The site on this target, a HicB family antitoxin of a type II toxin-antitoxin system from Nitrososphaerota, poses a mixed chemical problem. A helix offers nonpolar side chains flanked by charges, while the neighboring strands and loops expose amides, an arginine and an aromatic ring. A binder has to cover the greasy parts while finding partners for any polar groups it buries.

Target sequence: MSEKRDYSILLKKDGTFYVGQCLEIPQARGQGNTKAEAIEDTKKAIKICKSYLESKKKLSSKLVTVSI

Starting minibinder, 93 residues: MIELIALVLEEGLEIKDKTPVKPSILSEAFSELLNAKNEEELENNALTFLPYLVRNFSKESIKKMKEIAEKYVGKPVSKEEIKEIMSEIMKSQ

A model of the two together, with the target as the first chain:
């Protein structure tokens, strides 16, 4: 369990199906024949995108924290 | 980037519930990947495409795709070569 976060999903109808897109990770998109299916599919995409980004961070061997 | 793609494909082997993506959406996402203008755009489009890829194909197909990607891990590859590799991966179906 690396992280617990709330994610926001925008739903859009594209023809006969729905597309979801995560606001926090815009590359994470899903699709489905119903809104619920699109949401669930987008959640799966979020997991995959998080895994890629976490692995990228490990490969860089560097973590920088900044405050504004 | 190829190393990260191979890692994502390996994690795709752990997905228990495969929900195939509509062919038009998969094709569109792949086209966006191939049309990326720079390496930043290529990575962003790959992040969009890879979740669709791993959900759409069987574990056996993903293993084959991972093997293709692993042939290029550790090599200096250009943006154009990455697109060619991704095309090879898709043709493995």
């Amino acid at each position: 369990m690396s992280e617990k976060r709330d994610y926001s999903i925008l739903l859009k109808k594209d023809g006969t199906f729905y597309v979801g897109q995560c606001l926090e990770i815009p590359q994470a998109r899903g699709q489905g024949n119903t809104k619920a299916e699109a949401i669930e599919d987008t959640k799966k995409a979020i997991k995959i995108c998080k895994s890629y980004l976490e692995s990228k961070k490990k490969l860089s061997s560097k973590l920088v924290t900044v405050s504004i | 980037m190829i190393e990260l793609i191979a890692l994502v494909l390996e994690e795709g082997l752990e997905i228990k519930d495969k929900t195939p993506v509509k062919p038009s959406i998969l094709s569109e996402a792949f086209s966006e990947l191939l049309n990326a203008k720079n390496e930043e755009e290529l990575e962003n489009n790959a992040l969009t495409f890879l979740p669709y890829l791993v959900r759409n194909f069987s574990k056996e197909s993903i293993k084959k795709m991972k093997e293709i990607a692993e042939k290029y891990v550790g090599k200096p590859v250009s943006k154009e070569e990455i697109k060619e590799i991704m095309s090879e991966i898709m043709k493995s179906q």

At the start, binder helices 1 and 3 lie against the target helix, and helix 2 and the loop before it reach the strands. Each step mutates the baseline, meaning the best design so far. Structures and effects alike are computed rather than measured, with each effect drawn from a comparison of predicted interfaces.

## Step 1: L4K, T48Y, Y52S

Together, L4K, T48Y and Y52S are predicted to weaken binding. In the baseline, binder L4 rests against target Y52, S55, K56 and L59, and the binder's own Y52 covers target R29, which binder T48 only grazes. The variant has no reliable placement. Lost nonpolar packing is a plausible cause, but the three mutations cannot be separated.

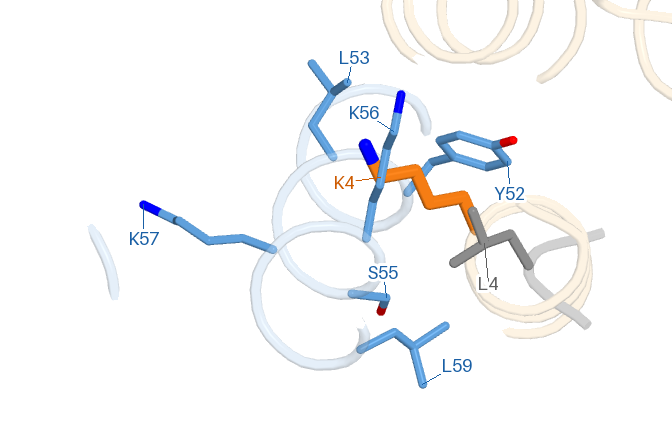
L4K, overlaid on the earlier pose near target Y52, S55, K56 and L59, with the old side chain gray, the new one orange and target residues blue. Throughout, dashed lines are the polar contacts of just the one model drawn; a bond that most other predictions lack is treated as absent in the text.

## Step 2: I15N, L47Y, R55M

The design with I15N, L47Y and R55M is expected to be a much weaker binder. Binder I15 normally touches target I48, binder L47 sits among target Q27, C49, Y52 and L53, and binder R55 pairs with target D41. No dependable complex emerges, perhaps because the mutations shed packing, crowd a pocket and remove a salt bridge all at once.

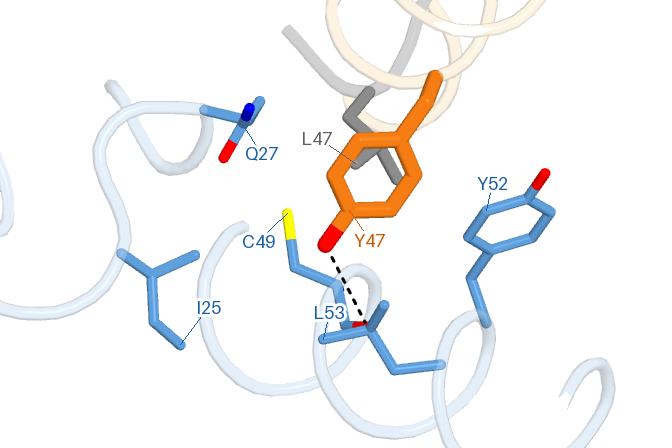
L47Y among target Q27, C49, Y52 and L53.

## Step 3: E3Q, L4F, D17A

The combination E3Q, L4F and D17A is computed to be unfavorable. Binder E3 hardly reaches the target, so the likelier costs are the lost salt bridge from binder D17 to target K44 or the larger side chain at position 4. The new contacts are too uncertain to decide.

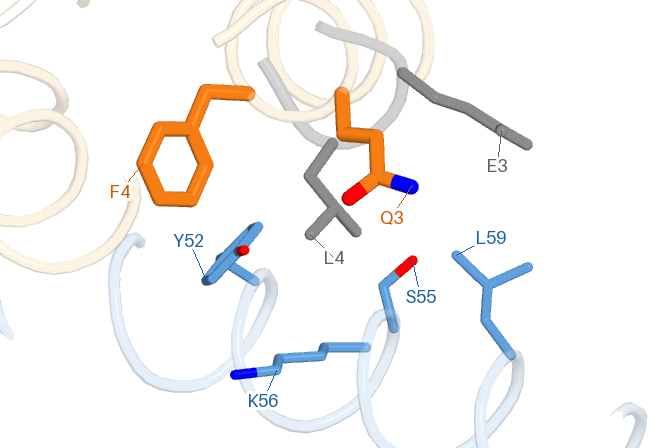
L4F and E3Q beside target Y52, S55, K56 and L59.

## Step 4: E11A, D17E, P23E

E11A, D17E and P23E are predicted to be severely damaging as a set. Alanine cannot keep the hydrogen bond from binder E11 to target S51, and a longer acid at 17 may meet target K44 differently. Binder P23 has no regular partner but could help shape the start of helix 2. With the binding mode unresolved, these remain inferences.

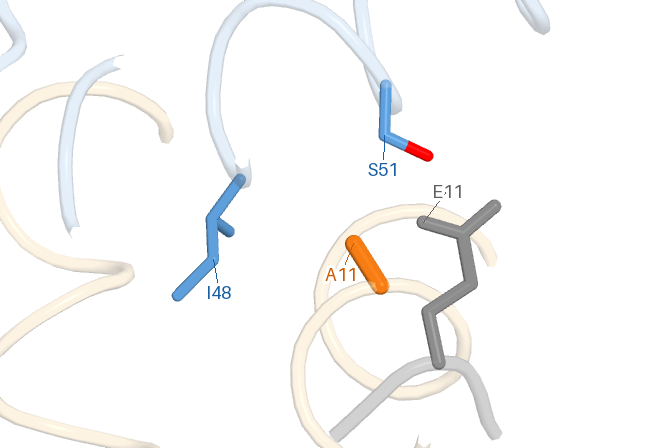
E11A, overlaid on the earlier pose, with target I48 and S51.

## Step 5: L7F, P51Q, V54A

Introducing L7F, P51Q and V54A is predicted to strengthen binding, and this design becomes the baseline. Where binder L7 only brushed target S55, F7 lies against target S51, Y52 and S55. Binder position 51 trades packing on target A45 and I48 for contact with target C49 and a hydrogen bond to the backbone of target R29.

The smaller binder A54 largely releases target I48, while binder R55 gains contact with target A45 and I48. Binder L4 retains only target Y52. Broader coverage by the ring and the new backbone bond may both help, though neither is isolated.

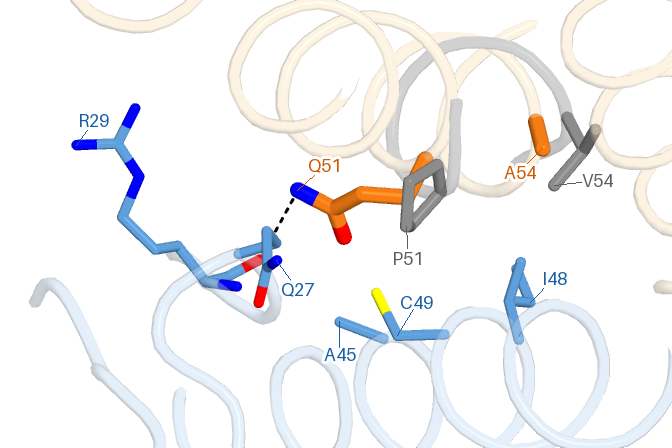
P51Q and V54A near target R29, A45, I48 and C49.

## Step 6: K22R, N44D, Q51V

K22R, N44D and Q51V are predicted to be tolerated, with no clear gain, so the baseline stays. Binder R22 adds a hydrogen bond to target N33, and binder D44 holds target Q27 as asparagine did. Valine at 51 gives up the bond to the target R29 backbone and settles on target A45 and I48. Gains and losses may be cancelling.

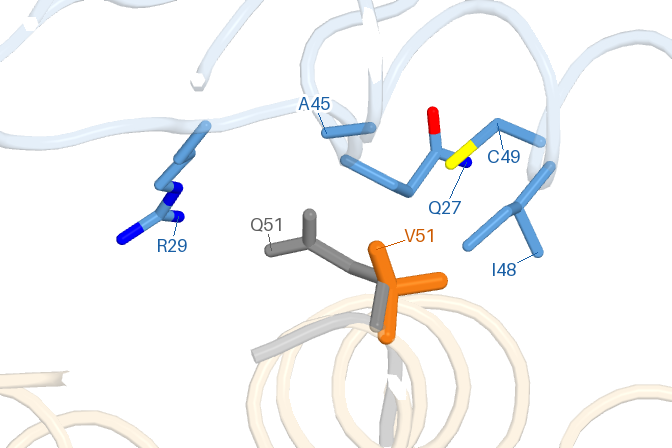
Q51V with target R29, A45, I48 and C49.

## Step 7: V8I, E32Q, Q51M

With V8I, E32Q and Q51M, binding is predicted to weaken sharply. Binder V8 has only marginal contact with target I48, but the other two mutations remove the charge that pairs with target R29 and the amide that bonds to its backbone. That double loss may be why the variant finds no settled position.

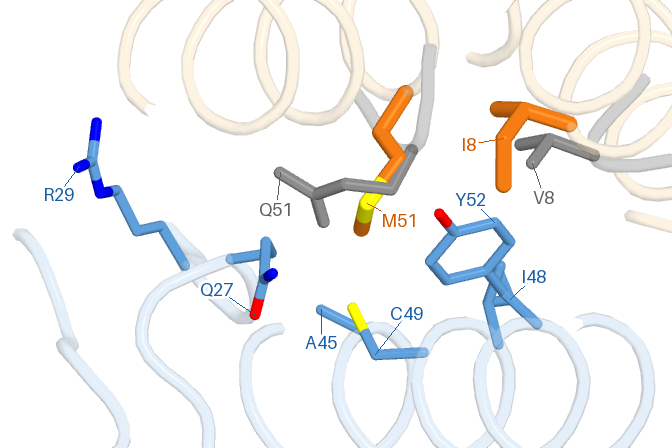
Q51M and V8I near target R29, I48, C49 and Y52.

## Step 8: R55K

R55K alone is computed to be highly unfavorable. Binder R55 forms a salt bridge with target D41, bonds to the backbone of target R29, and lies along target K44, A45 and I48. Lysine keeps the charge, yet yields no trustworthy complex. Its single amine probably cannot link helix and strand as the broad guanidinium group does.

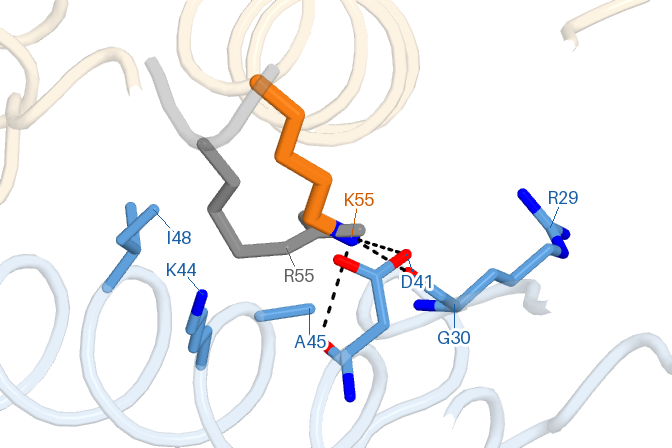
R55K among target R29, D41, K44, A45 and I48.

## Step 9: T19S, R55Y, N56D

The variant carrying T19S, R55Y and N56D is expected to bind about as well as the baseline, and is not kept. Binder Y55 loses the arginine's contacts, and binder D56 finds no steady partner. The binder loop engages differently, however: S19 makes backbone hydrogen bonds with target Q31 and D41, and binder K18 pairs with target D41 and touches target K44. This may compensate for the arginine, so it does not show that tyrosine would be tolerated alone.

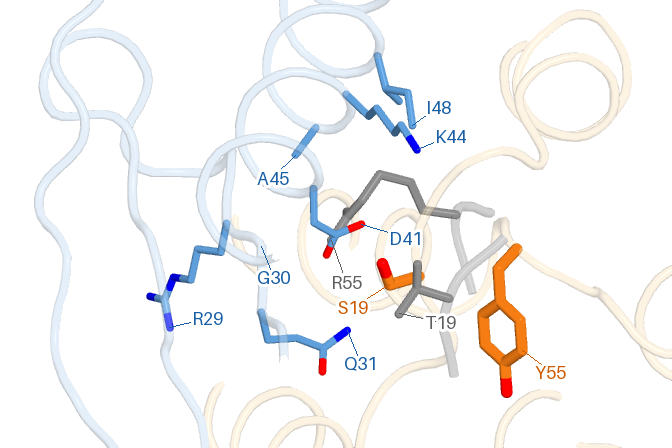
R55Y and T19S near target R29, Q31, D41 and K44.

## Step 10: K22L, T48S, Q51I

A much weaker binder is expected from K22L, T48S and Q51I. In the baseline, binder K22 lies on target F17, while binder T48 and Q51 bond to the backbones of target Q27 and R29, respectively. Isoleucine has no polar group, and serine keeps the hydroxyl but lacks threonine's methyl. Any of the three could matter, as the new interface is undefined.

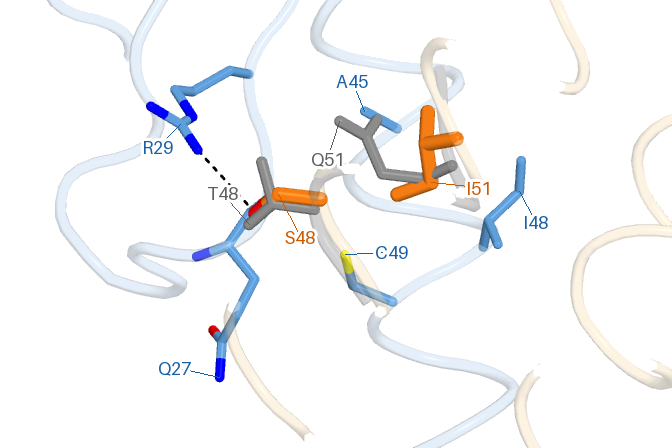
Q51I and T48S beside target Q27, R29 and C49.

## Step 11: V21L, L47Y, R55K

V21L, L47Y and R55K are predicted to weaken binding greatly. Binder V21 had touched target Q31, and binder L47 had fitted against target Q27, C49 and Y52; their replacements cannot be placed with confidence. R55K could account for the result by itself, so little is learned about the other two.

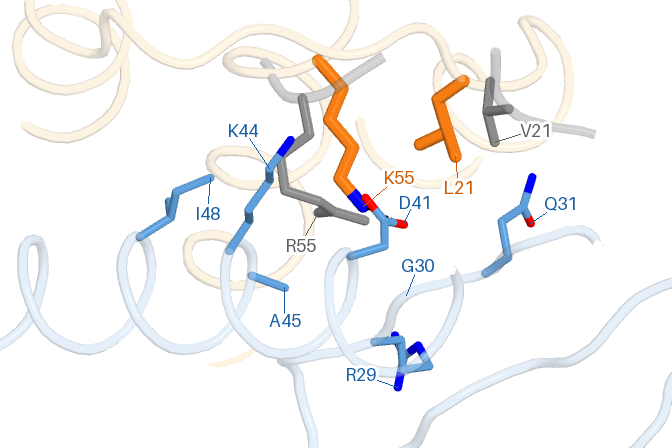
R55K and V21L with target R29, Q31, D41 and K44.

## Step 12: L4M

L4M is computed to be neutral, leaving the baseline unchanged. Methionine contacts target Y52 just as leucine does, suggesting that either nonpolar side chain serves at this edge.

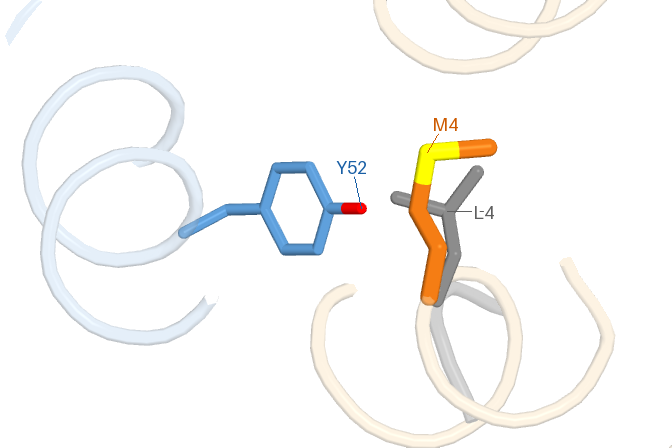
L4M next to target Y52.

## Step 13: K22R, I25V, E80D

The trio K22R, I25V and E80D is predicted to be advantageous and is carried forward. Binder R22 preserves contact with target F17 and the backbone bond with target Q31, and also reaches target N33. Binder V25 touches both target F17 and Q31, where isoleucine met only F17. Position 80 has no consistent target contact, so the first two mutations are the likelier contributors.

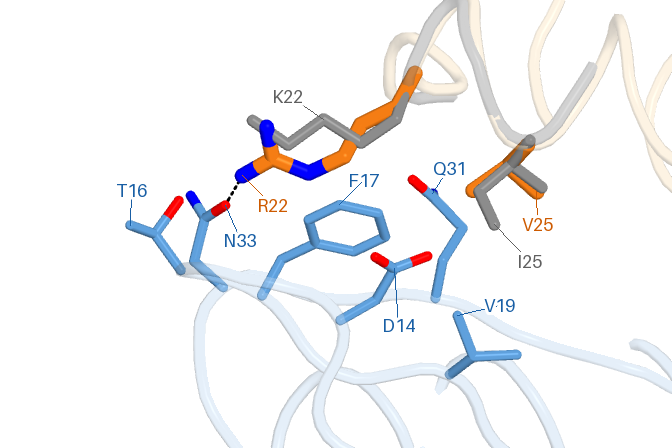
K22R and I25V near target F17, Q31 and N33.

## Step 14: P20A, V21F, R55Q

Combining P20A, V21F and R55Q is predicted to be very damaging. Glutamine is shorter than arginine and uncharged, so it cannot reproduce the salt bridge to target D41. Binder P20 and V21 both border target Q31, and changing them may unsettle the loop as well. The modelled complex is too uncertain to confirm either idea.

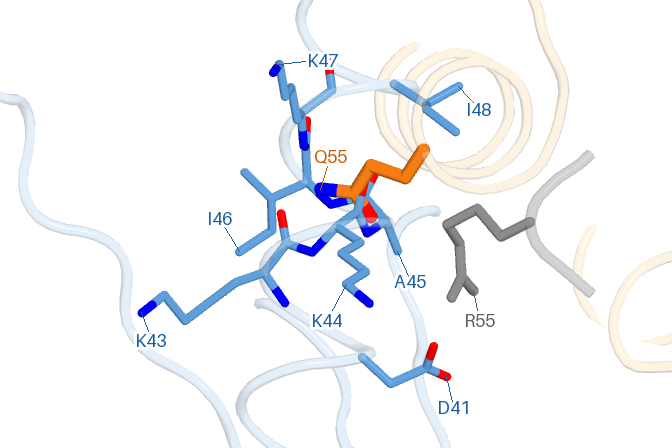
R55Q, overlaid on the earlier pose, with target D41, K44, A45 and I48.

## Step 15: T48F

On its own, T48F is computed to be strongly unfavorable. Binder T48 bonds to the backbone of target Q27 and nestles against target Q27 and R29; phenylalanine keeps only the R29 contact. Binder L47 also loses target L53, and binder Q51 loses target C49. The ring seems both to cost a hydrogen bond and to disturb the fit of helix 3.

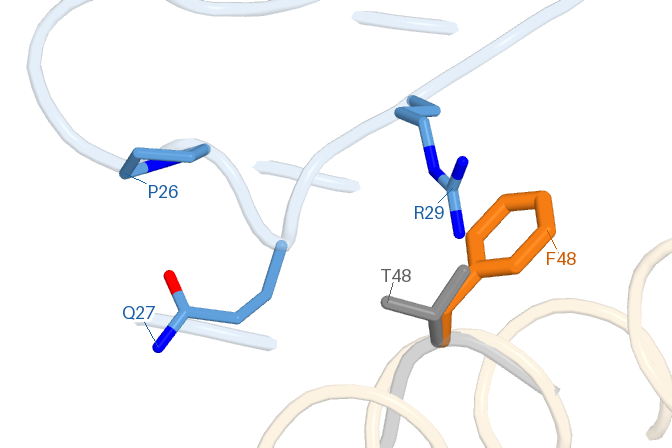
T48F beside target P26, Q27 and R29.

## Step 16: N56H

N56H is expected to give a stronger binder and joins the baseline. Histidine, like asparagine, only skims target Q31 and D41. Farther away, binder E43 gains packing against target Y52, but the contacts do not clearly explain the improvement.

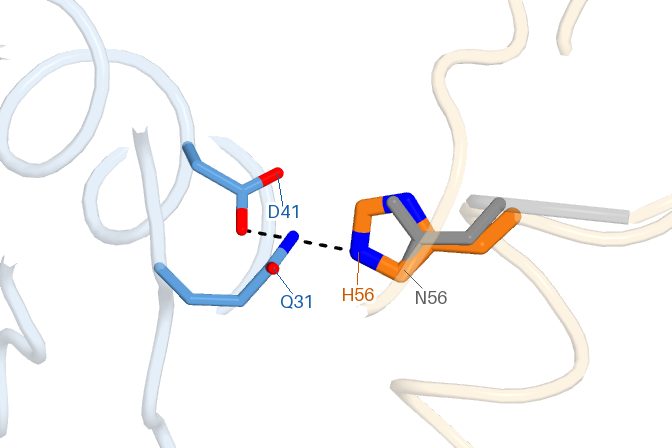
N56H near target Q31 and D41.

## Step 17: L4M, V21I, N44D

L4M, V21I and N44D are together computed to be favorable, and all three are kept. Their partners remain target Y52, Q31 and Q27, respectively. Elsewhere, binder V8 gains target Y52 and binder E11 bonds to target S51, while binder E43 lets go of target Y52 and loses its packing on target K56. Helix 1 may be seated better. L4M was neutral alone, which hints that the other mutations or the changed background matter.

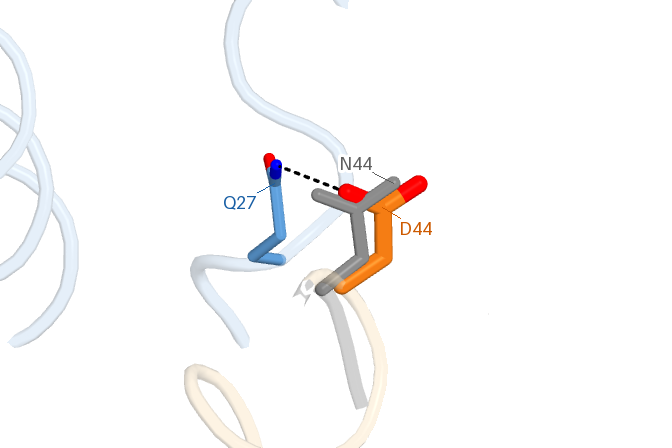
N44D next to target Q27.

## Step 18: T48Q

The single mutation T48Q is predicted to weaken binding. Glutamine still touches target Q27 and R29 and adds a hydrogen bond to the latter, but the bond to the target Q27 backbone disappears, as does the packing of binder D44 on that residue. A longer polar side chain apparently cannot replace threonine's close fit.

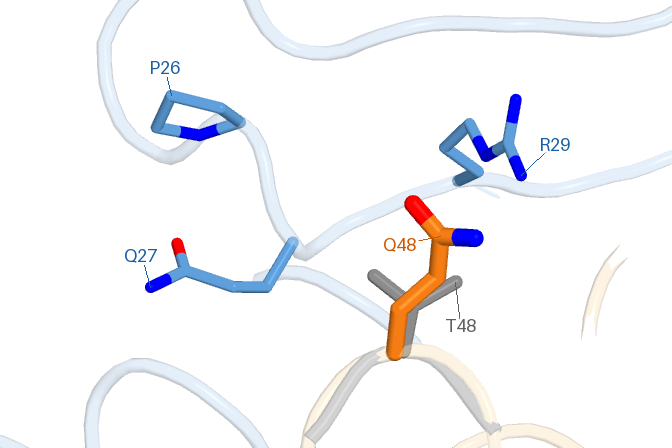
T48Q with target P26, Q27 and R29.

## Step 19: P20Q, A29D, T48D

P20Q, A29D and T48D are expected to make a far weaker binder. Both new acids replace residues near target R29, yet no credible complex results. Aspartate at 48 lacks the hydroxyl that bonds to the target Q27 backbone, and burying charge is probably costly. Replacing binder P20 may also disturb its backbone bond with target Q31.

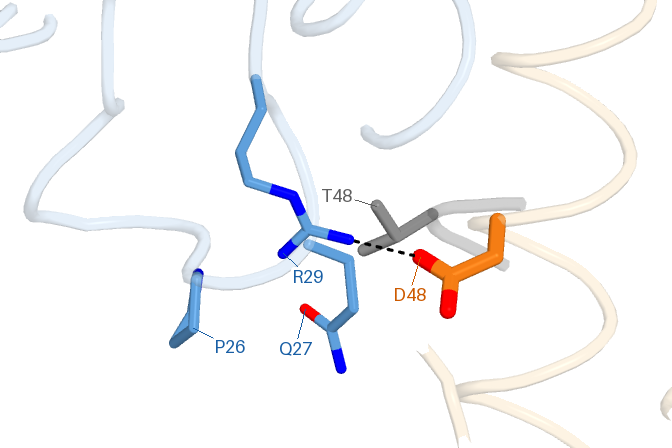
T48D near target P26, Q27 and R29.

## The resulting design

The best design is the baseline set in step 17, which is expected to be a much stronger binder than the start. It carries L4M, L7F, V21I, K22R, I25V, N44D, P51Q, V54A, N56H and E80D.

Final sequence: MIEMIAFVLEEGLEIKDKTPIRPSVLSEAFSELLNAKNEEELEDNALTFLQYLARHFSKESIKKMKEIAEKYVGKPVSKDEIKEIMSEIMKSQ

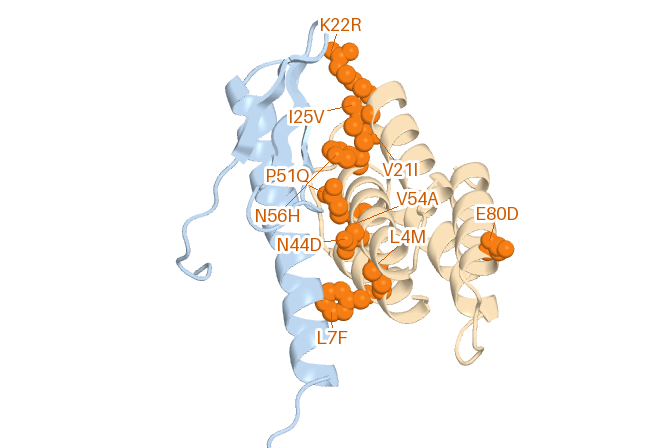
The whole final complex, with the target pale blue, the binder pale orange and side chains that differ from the start as orange spheres.

## What this target wants

The predictions favor a binder helix 3 that combines packing with hydrogen bonds to the target backbone. Single mutations give the clearest evidence for binder T48, whose small side chain bonds to target Q27, and binder R55, which links target D41 to the backbone of target R29. Between and beside them, binder Q51 offers an amide to the same backbone, and binder L47 fills the space by target C49, Y52 and L53. Support for these two comes from combined mutations, and valine at 51 is tolerated in one combination.

Around that core, the predictions favor nonpolar binder residues at 4, 7 and 8 against target Y52, including an aromatic ring at 7, and aliphatic ones at 21 and 25 against target Q31. Binder R22 spans target F17 and N33, while binder acids at 11, 32, 43 and 44 meet target S51, R29, K56 and Q27, respectively. Histidine is preferred to asparagine at 56 for reasons that remain unclear.

The changes to avoid, by these predictions, are larger side chains at 48, replacing arginine at 55 (even with lysine) without compensating contacts elsewhere, and removing several partners of target R29 at once. Tyrosine at 47 and serine or aspartate at 48 are also suspect, although none was tried alone.